Scientist: The binder covers a surface of bacterial peptidase M19 where largely hydrophobic helices lie near a strand with backbone available for pairing.

The target sequence is MENVQYFHDKGIRYITLTHSLSNHISDSSYDENKQWEGLSPFGQALIEEMNNVGMMIDVSHVSDDAFYQTIDLSRAPVIASHSSLRHFTPDWERNMSDEMVKAIAENGGVVQINFGSNFLINDNRVKDDSEEYIFADVADVADHIDRVVSLTSIRHVGIGSDYDGVGDTLPTGLKNASTYPNLIQELQKRGYSTSDIQLILGGNLARVWREVEEYAK

Our 66-residue minibinder starts as SEEERLERFERISSKIIDEIEKHDPEAAKGLREEVEETAKEKDEEEMRLLLALLVNIYLQYNHIYF

Colleague: All structures and changes in binding here are computational predictions, unconfirmed by measurement. Each variant carries binder mutations and is compared with the parent sequence, the best design so far.

Scientist: What about A to N at position 52, in helix 3, with F to M at position 66, the C-terminus?

Colleague: The variant ranks worse. Methionine keeps the backbone hydrogen bonds but loses the ring's packing against target F7 and L46. Binder N52 adds a hydrogen bond to target G203's backbone, apparently without compensating. Either mutation could be responsible.

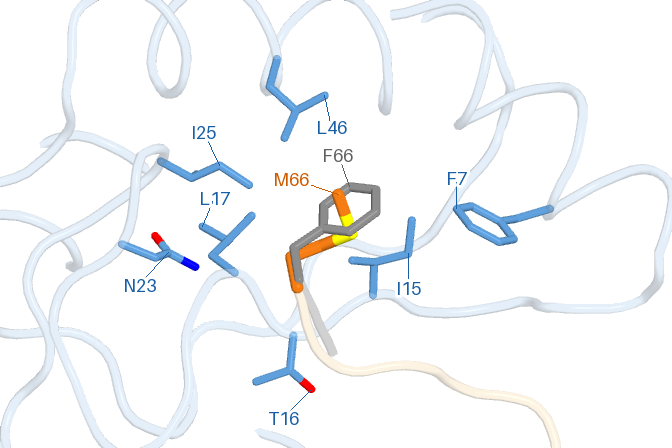
F to M at position 66 near target F7, I25 and L46, with the old side chain gray, the new one orange and target residues blue. Dashes in these pictures mark polar contacts in a single prediction; a bond that most other predictions lack is treated as absent in the text.

Scientist: And E to Y at position 45, L to V at 49, L to F at 59 and I to G at 64?

Colleague: That ranks far worse, with no reliable placement of the binder. The parent's L49, in helix 3, nestles among target I184, I197 and L201. Valine may underfill that patch, and glycine may loosen the binder's strand, but neither is isolated.

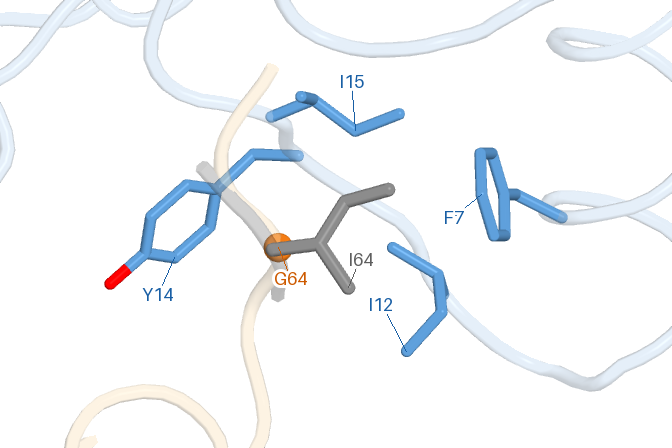
I to G at position 64, with target F7, I12, Y14 and I15.

Scientist: How about E to Q at position 34, L to A at 53, V to T at 55 and Y to F at 65?

Colleague: The modelled interface deteriorates. The binder shifts, and its residue 65 trades target T16 and H19 for Y14. Binder A53 still meets target Y180, but binder L49 loses target Q198 and L201, suggesting a less snug helix 3.

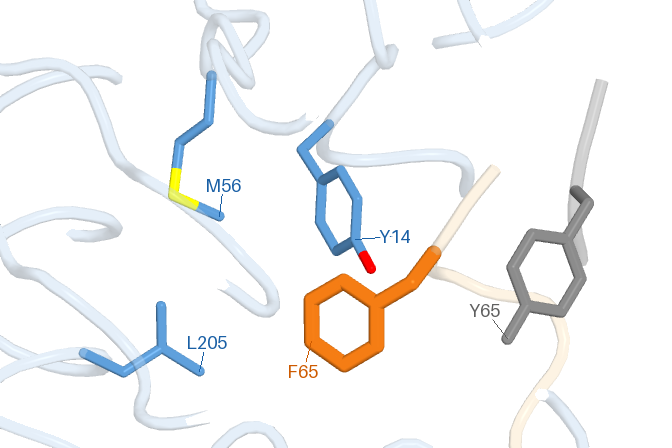
Y to F at position 65 near target Y14, with the old binder laid onto the new pose.

Scientist: What follows from Y to K at position 58, in helix 3, and I to A at 64, in the strand?

Colleague: The modelled interface improves, and this becomes the parent sequence. Binder Y58 only grazed target W209, and lysine makes no lasting contact. Alanine gives up target F7 but keeps backbone pairing with target Y14 and T16, while binder N62 gains hydrogen bonds to the backbones of target G11 and Y14. A smaller side chain may let the strand settle, though lysine could also contribute.

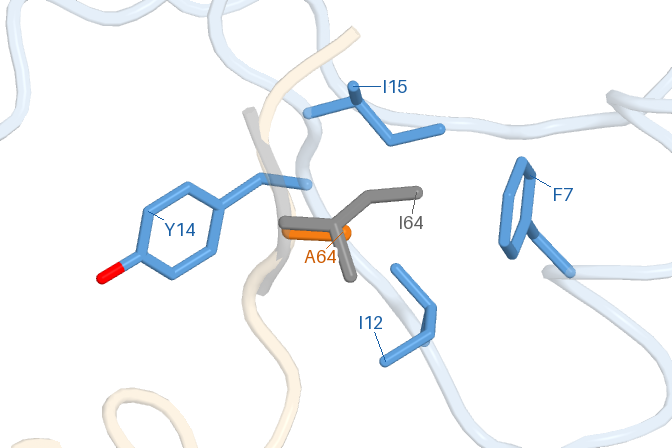
I to A at position 64, with target F7, I12, Y14 and I15.

Scientist: Take E to F at position 34, I to E at 57, L to A at 59 and Y to N at 65.

Colleague: The modelled interaction gets much weaker. Binder L59 rested against target R13, L205 and W209, a patch alanine hardly reaches. Binder N65 hydrogen-bonds to target T16 but lacks the ring that covered target H19. Lost packing plausibly outweighs the new hydrogen bonds, including binder E57's to target Y180.

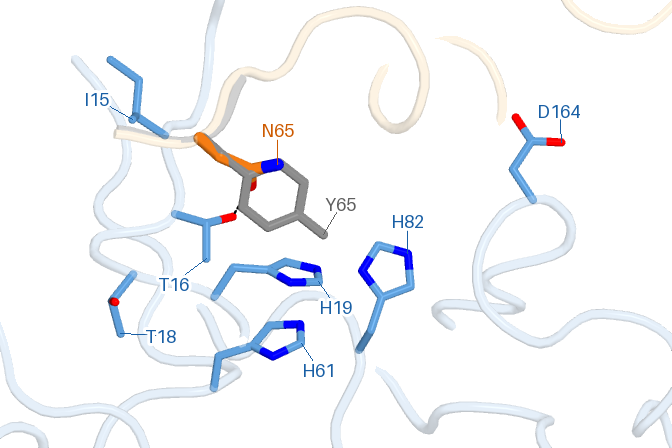
Y to N at position 65, with target T16, H19 and H82.

Scientist: What about E to L at position 45, R to E at 48, I to F at 57 and Y to F at 61, all in helix 3?

Colleague: It ranks worse. Leucine cannot make glutamate's hydrogen bond to target T194, and binder N62 loses its recently gained contacts. New packing of binder F57 against target Y163 and A177 seems insufficient to compensate.

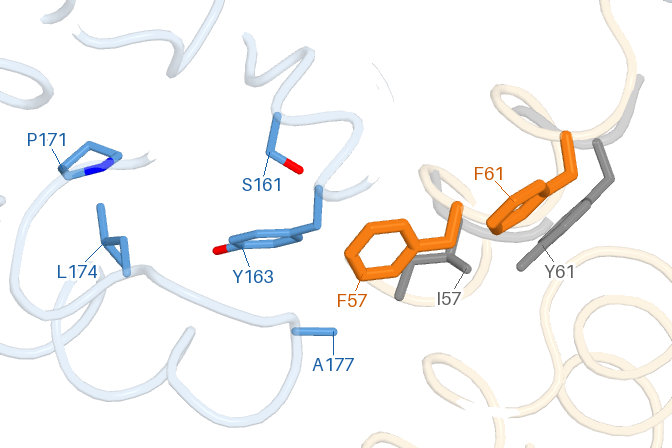
I to F at position 57 and Y to F at 61, with target Y163 and A177.

Scientist: And G to H at position 30, E to A at 33, E to M at 34 and F to K at 66?

Colleague: The ranking is about unchanged, so the parent stays. Lysine abandons the hydrophobic pocket around target I15, I25 and L46. In binder helix 2, histidine reaches target N176 and S178, and methionine target P181, perhaps offsetting that loss.

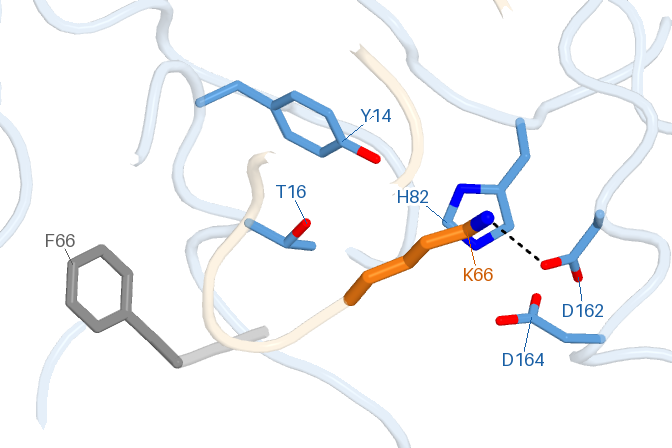
F to K at position 66 near target Y14 and T16, with the old binder laid onto the new pose.

Scientist: How do A to G at position 52 and Y to L at 65 fare?

Colleague: The modelled interface deteriorates sharply. Alanine's methyl group sat against target Q198 and G202; glycine loses that packing and may destabilize the helix. Leucine still contacts target T16 and H19, so glycine is the likelier cause, though unproven.

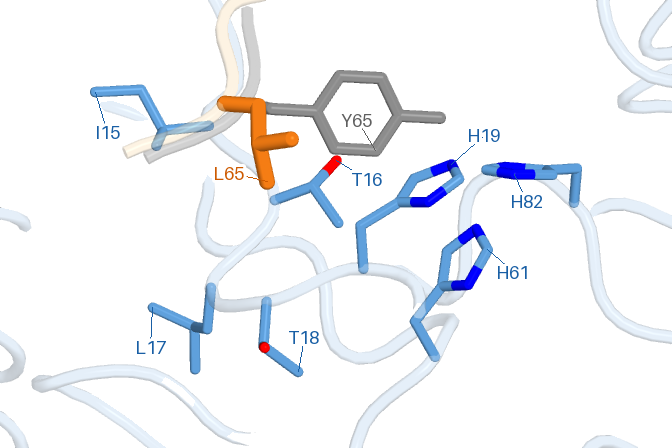
Y to L at position 65, with target T16, T18 and H19.

Scientist: Consider E to D at position 34, E to I at 45, L to F at 59 and F to Y at 66.

Colleague: This variant ranks worse. Isoleucine drops the hydrogen bond to target T194. Binder F59 reaches further across the target, while binder Y66 exchanges target L17 and M50 for N3, V4 and F42. Broader contact need not mean better fit.

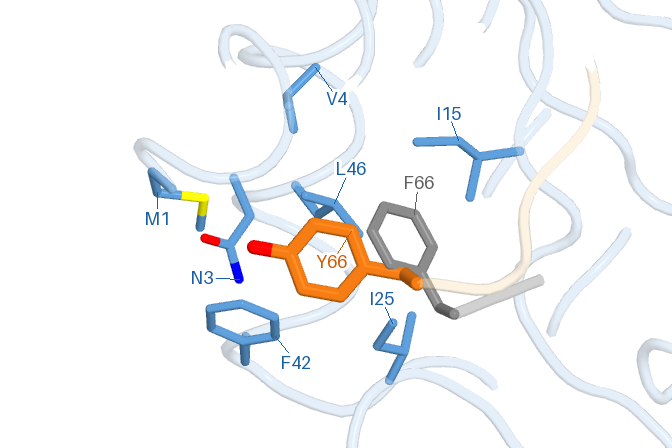
F to Y at position 66, with target N3, V4, F42 and L46.

Scientist: What about N to D at position 56 and I to M at 57, in helix 3?

Colleague: The modelled interaction gets weaker. Asparagine's amide hydrogen-bonded to the backbones of target I159 and L201. Aspartate, whose side chain cannot donate such bonds, turns to target Q112. That loss probably outweighs methionine's new contact with target A177.

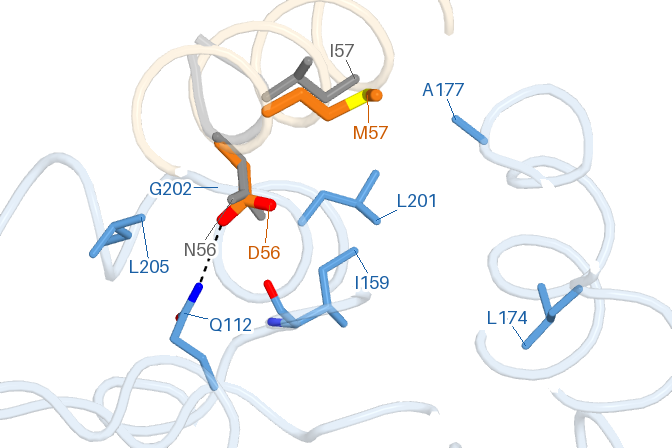
N to D at position 56 and I to M at 57, with target Q112, I159, A177 and L201.

Scientist: And E to N at position 45 with N to Q at 56?

Colleague: The pair ranks worse. Glutamine keeps the hydrogen bond to target I159 but loses target L201, suggesting that amide reach matters. Binder N45 also lacks the bond to target T194, so the cause may be shared.

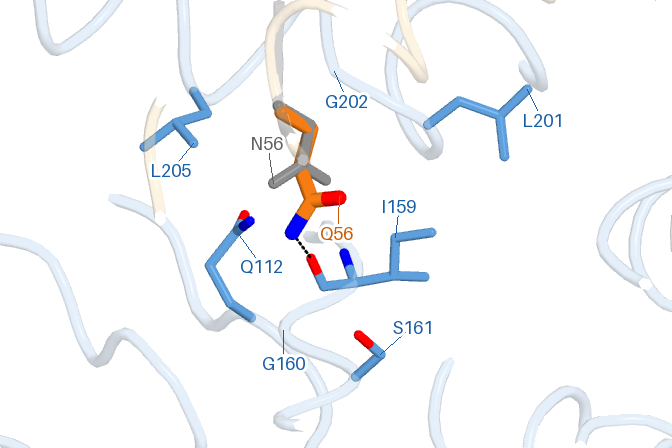
N to Q at position 56, with target I159 and L201.

Scientist: What happens with L to D at position 53 and N to R at 62, in the loop before the strand?

Colleague: The modelled interaction becomes far weaker. Aspartate puts a charge against target Y180, where leucine offered hydrophobic packing. Arginine loses the side-chain hydrogen bond to target G11 and brings positive charge close to target R13. Both look unfavorable.

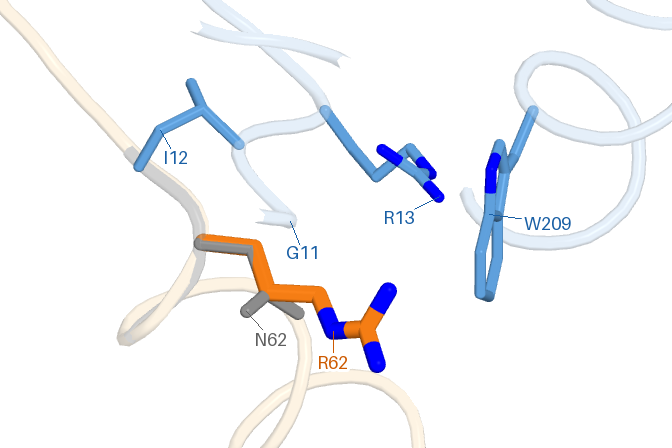
N to R at position 62, with target G11, I12 and R13.

Scientist: How about E to D at position 34, E to L at 45, L to N at 53 and F to P at 66?

Colleague: It ranks far worse, and the binder's placement is too uncertain to read contacts. Proline lacks a backbone NH, which could disrupt pairing with target T16, and asparagine may suit target Y180 poorly.

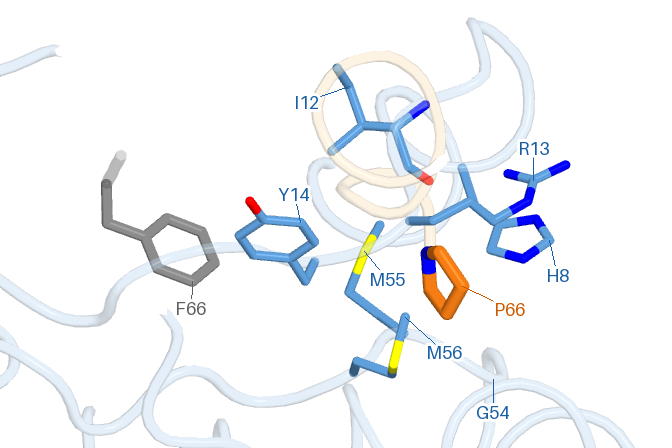
F to P at position 66 near target I12, R13 and Y14, with the variant laid onto the earlier design's pose.

Scientist: And Y to Q at position 61 with Y to H at 65?

Colleague: The modelled interface holds about level, and the parent stays. Neither residue at binder position 61 engages the target steadily, and histidine's ring takes over tyrosine's packing against target T16 and H19. Binder N62 loses its bond to target G11 here too, so that loss alone seems a poor explanation for earlier declines.

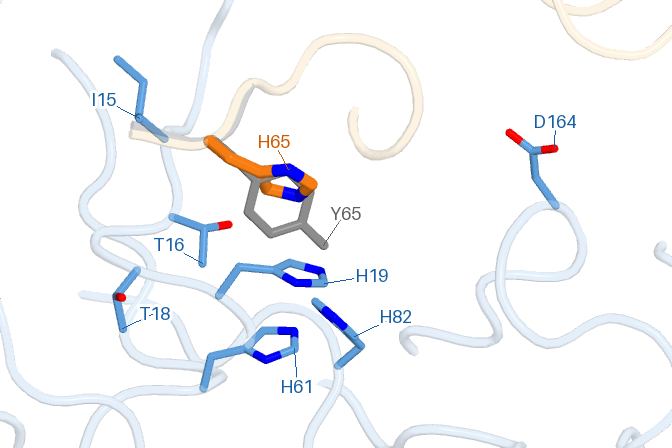
Y to H at position 65, with target T16, H19 and H82.

Scientist: What about R to M at position 48 and N to I at 62?

Colleague: The modelled interface deteriorates greatly. Methionine lies against target Q198, which arginine only brushed. Isoleucine keeps backbone pairing with target R13 but loses the bonds to target G11 and Y14, and the neighboring binder strand loses contacts too. Its branched side chain may distort the loop.

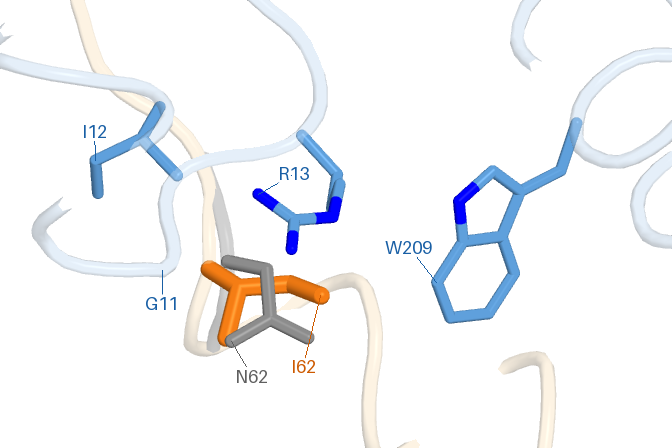
N to I at position 62, with target G11, I12 and R13.

Scientist: And G to E at position 30, E to R at 37, E to P at 44 and E to D at 45?

Colleague: The modelled interaction gets stronger, making this the parent sequence. Binder positions 30, 37 and 44 have no persistent target contact before or after, and aspartate preserves the bond to target T194. Binder R48 gains a hydrogen bond to target S195, and binder Q60 now rests against target S161. The benefit may be indirect; the contacts don't reveal which mutation supplies it.

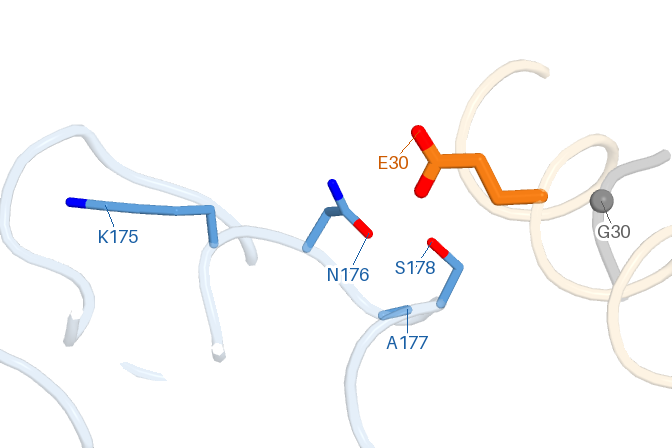
G to E at position 30, with target K175, N176, A177 and S178.

Scientist: Which design is best overall?

Colleague: That one, which also carries K58 and A64. It ranks far better than the start, with a confidently predicted interface.

Its sequence is SEEERLERFERISSKIIDEIEKHDPEAAKELREEVERTAKEKDPDEMRLLLALLVNIKLQYNHAYF

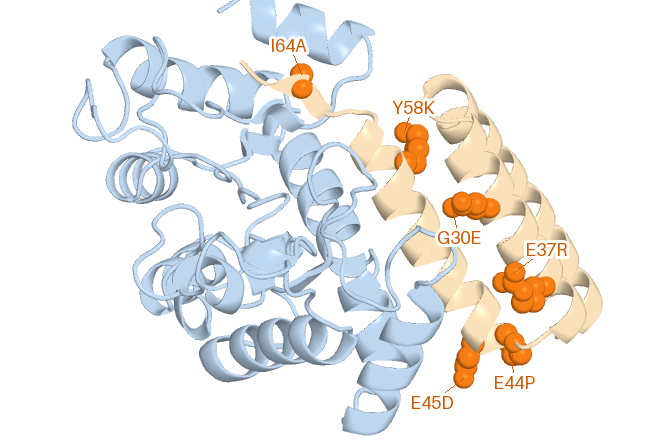
The final complex, with the target pale blue, the binder pale orange and side chains that differ from the start as orange spheres.

Scientist: So what does this target want from a binder?

Colleague: The predictions favor a closely fitting helix followed by a paired strand, although every mutation came with others, so individual preferences are inferences. On the binder's helix 3, they favor leucines at 49, 53 and 59 against target L201, Y180 and W209 respectively, alanine at 52, an acidic residue at 45 for target T194, and asparagine at 56 to bond with the target's backbone.

Further along the binder, they favor asparagine at 62, alanine at 64 pairing with target Y14 and T16, and a ring at 65. Phenylalanine at 66 fills a hydrophobic pocket, though one variant does about as well without it. They argue against glycine at 52 or 64, polar residues at 53, arginine or isoleucine at 62, and proline at 66.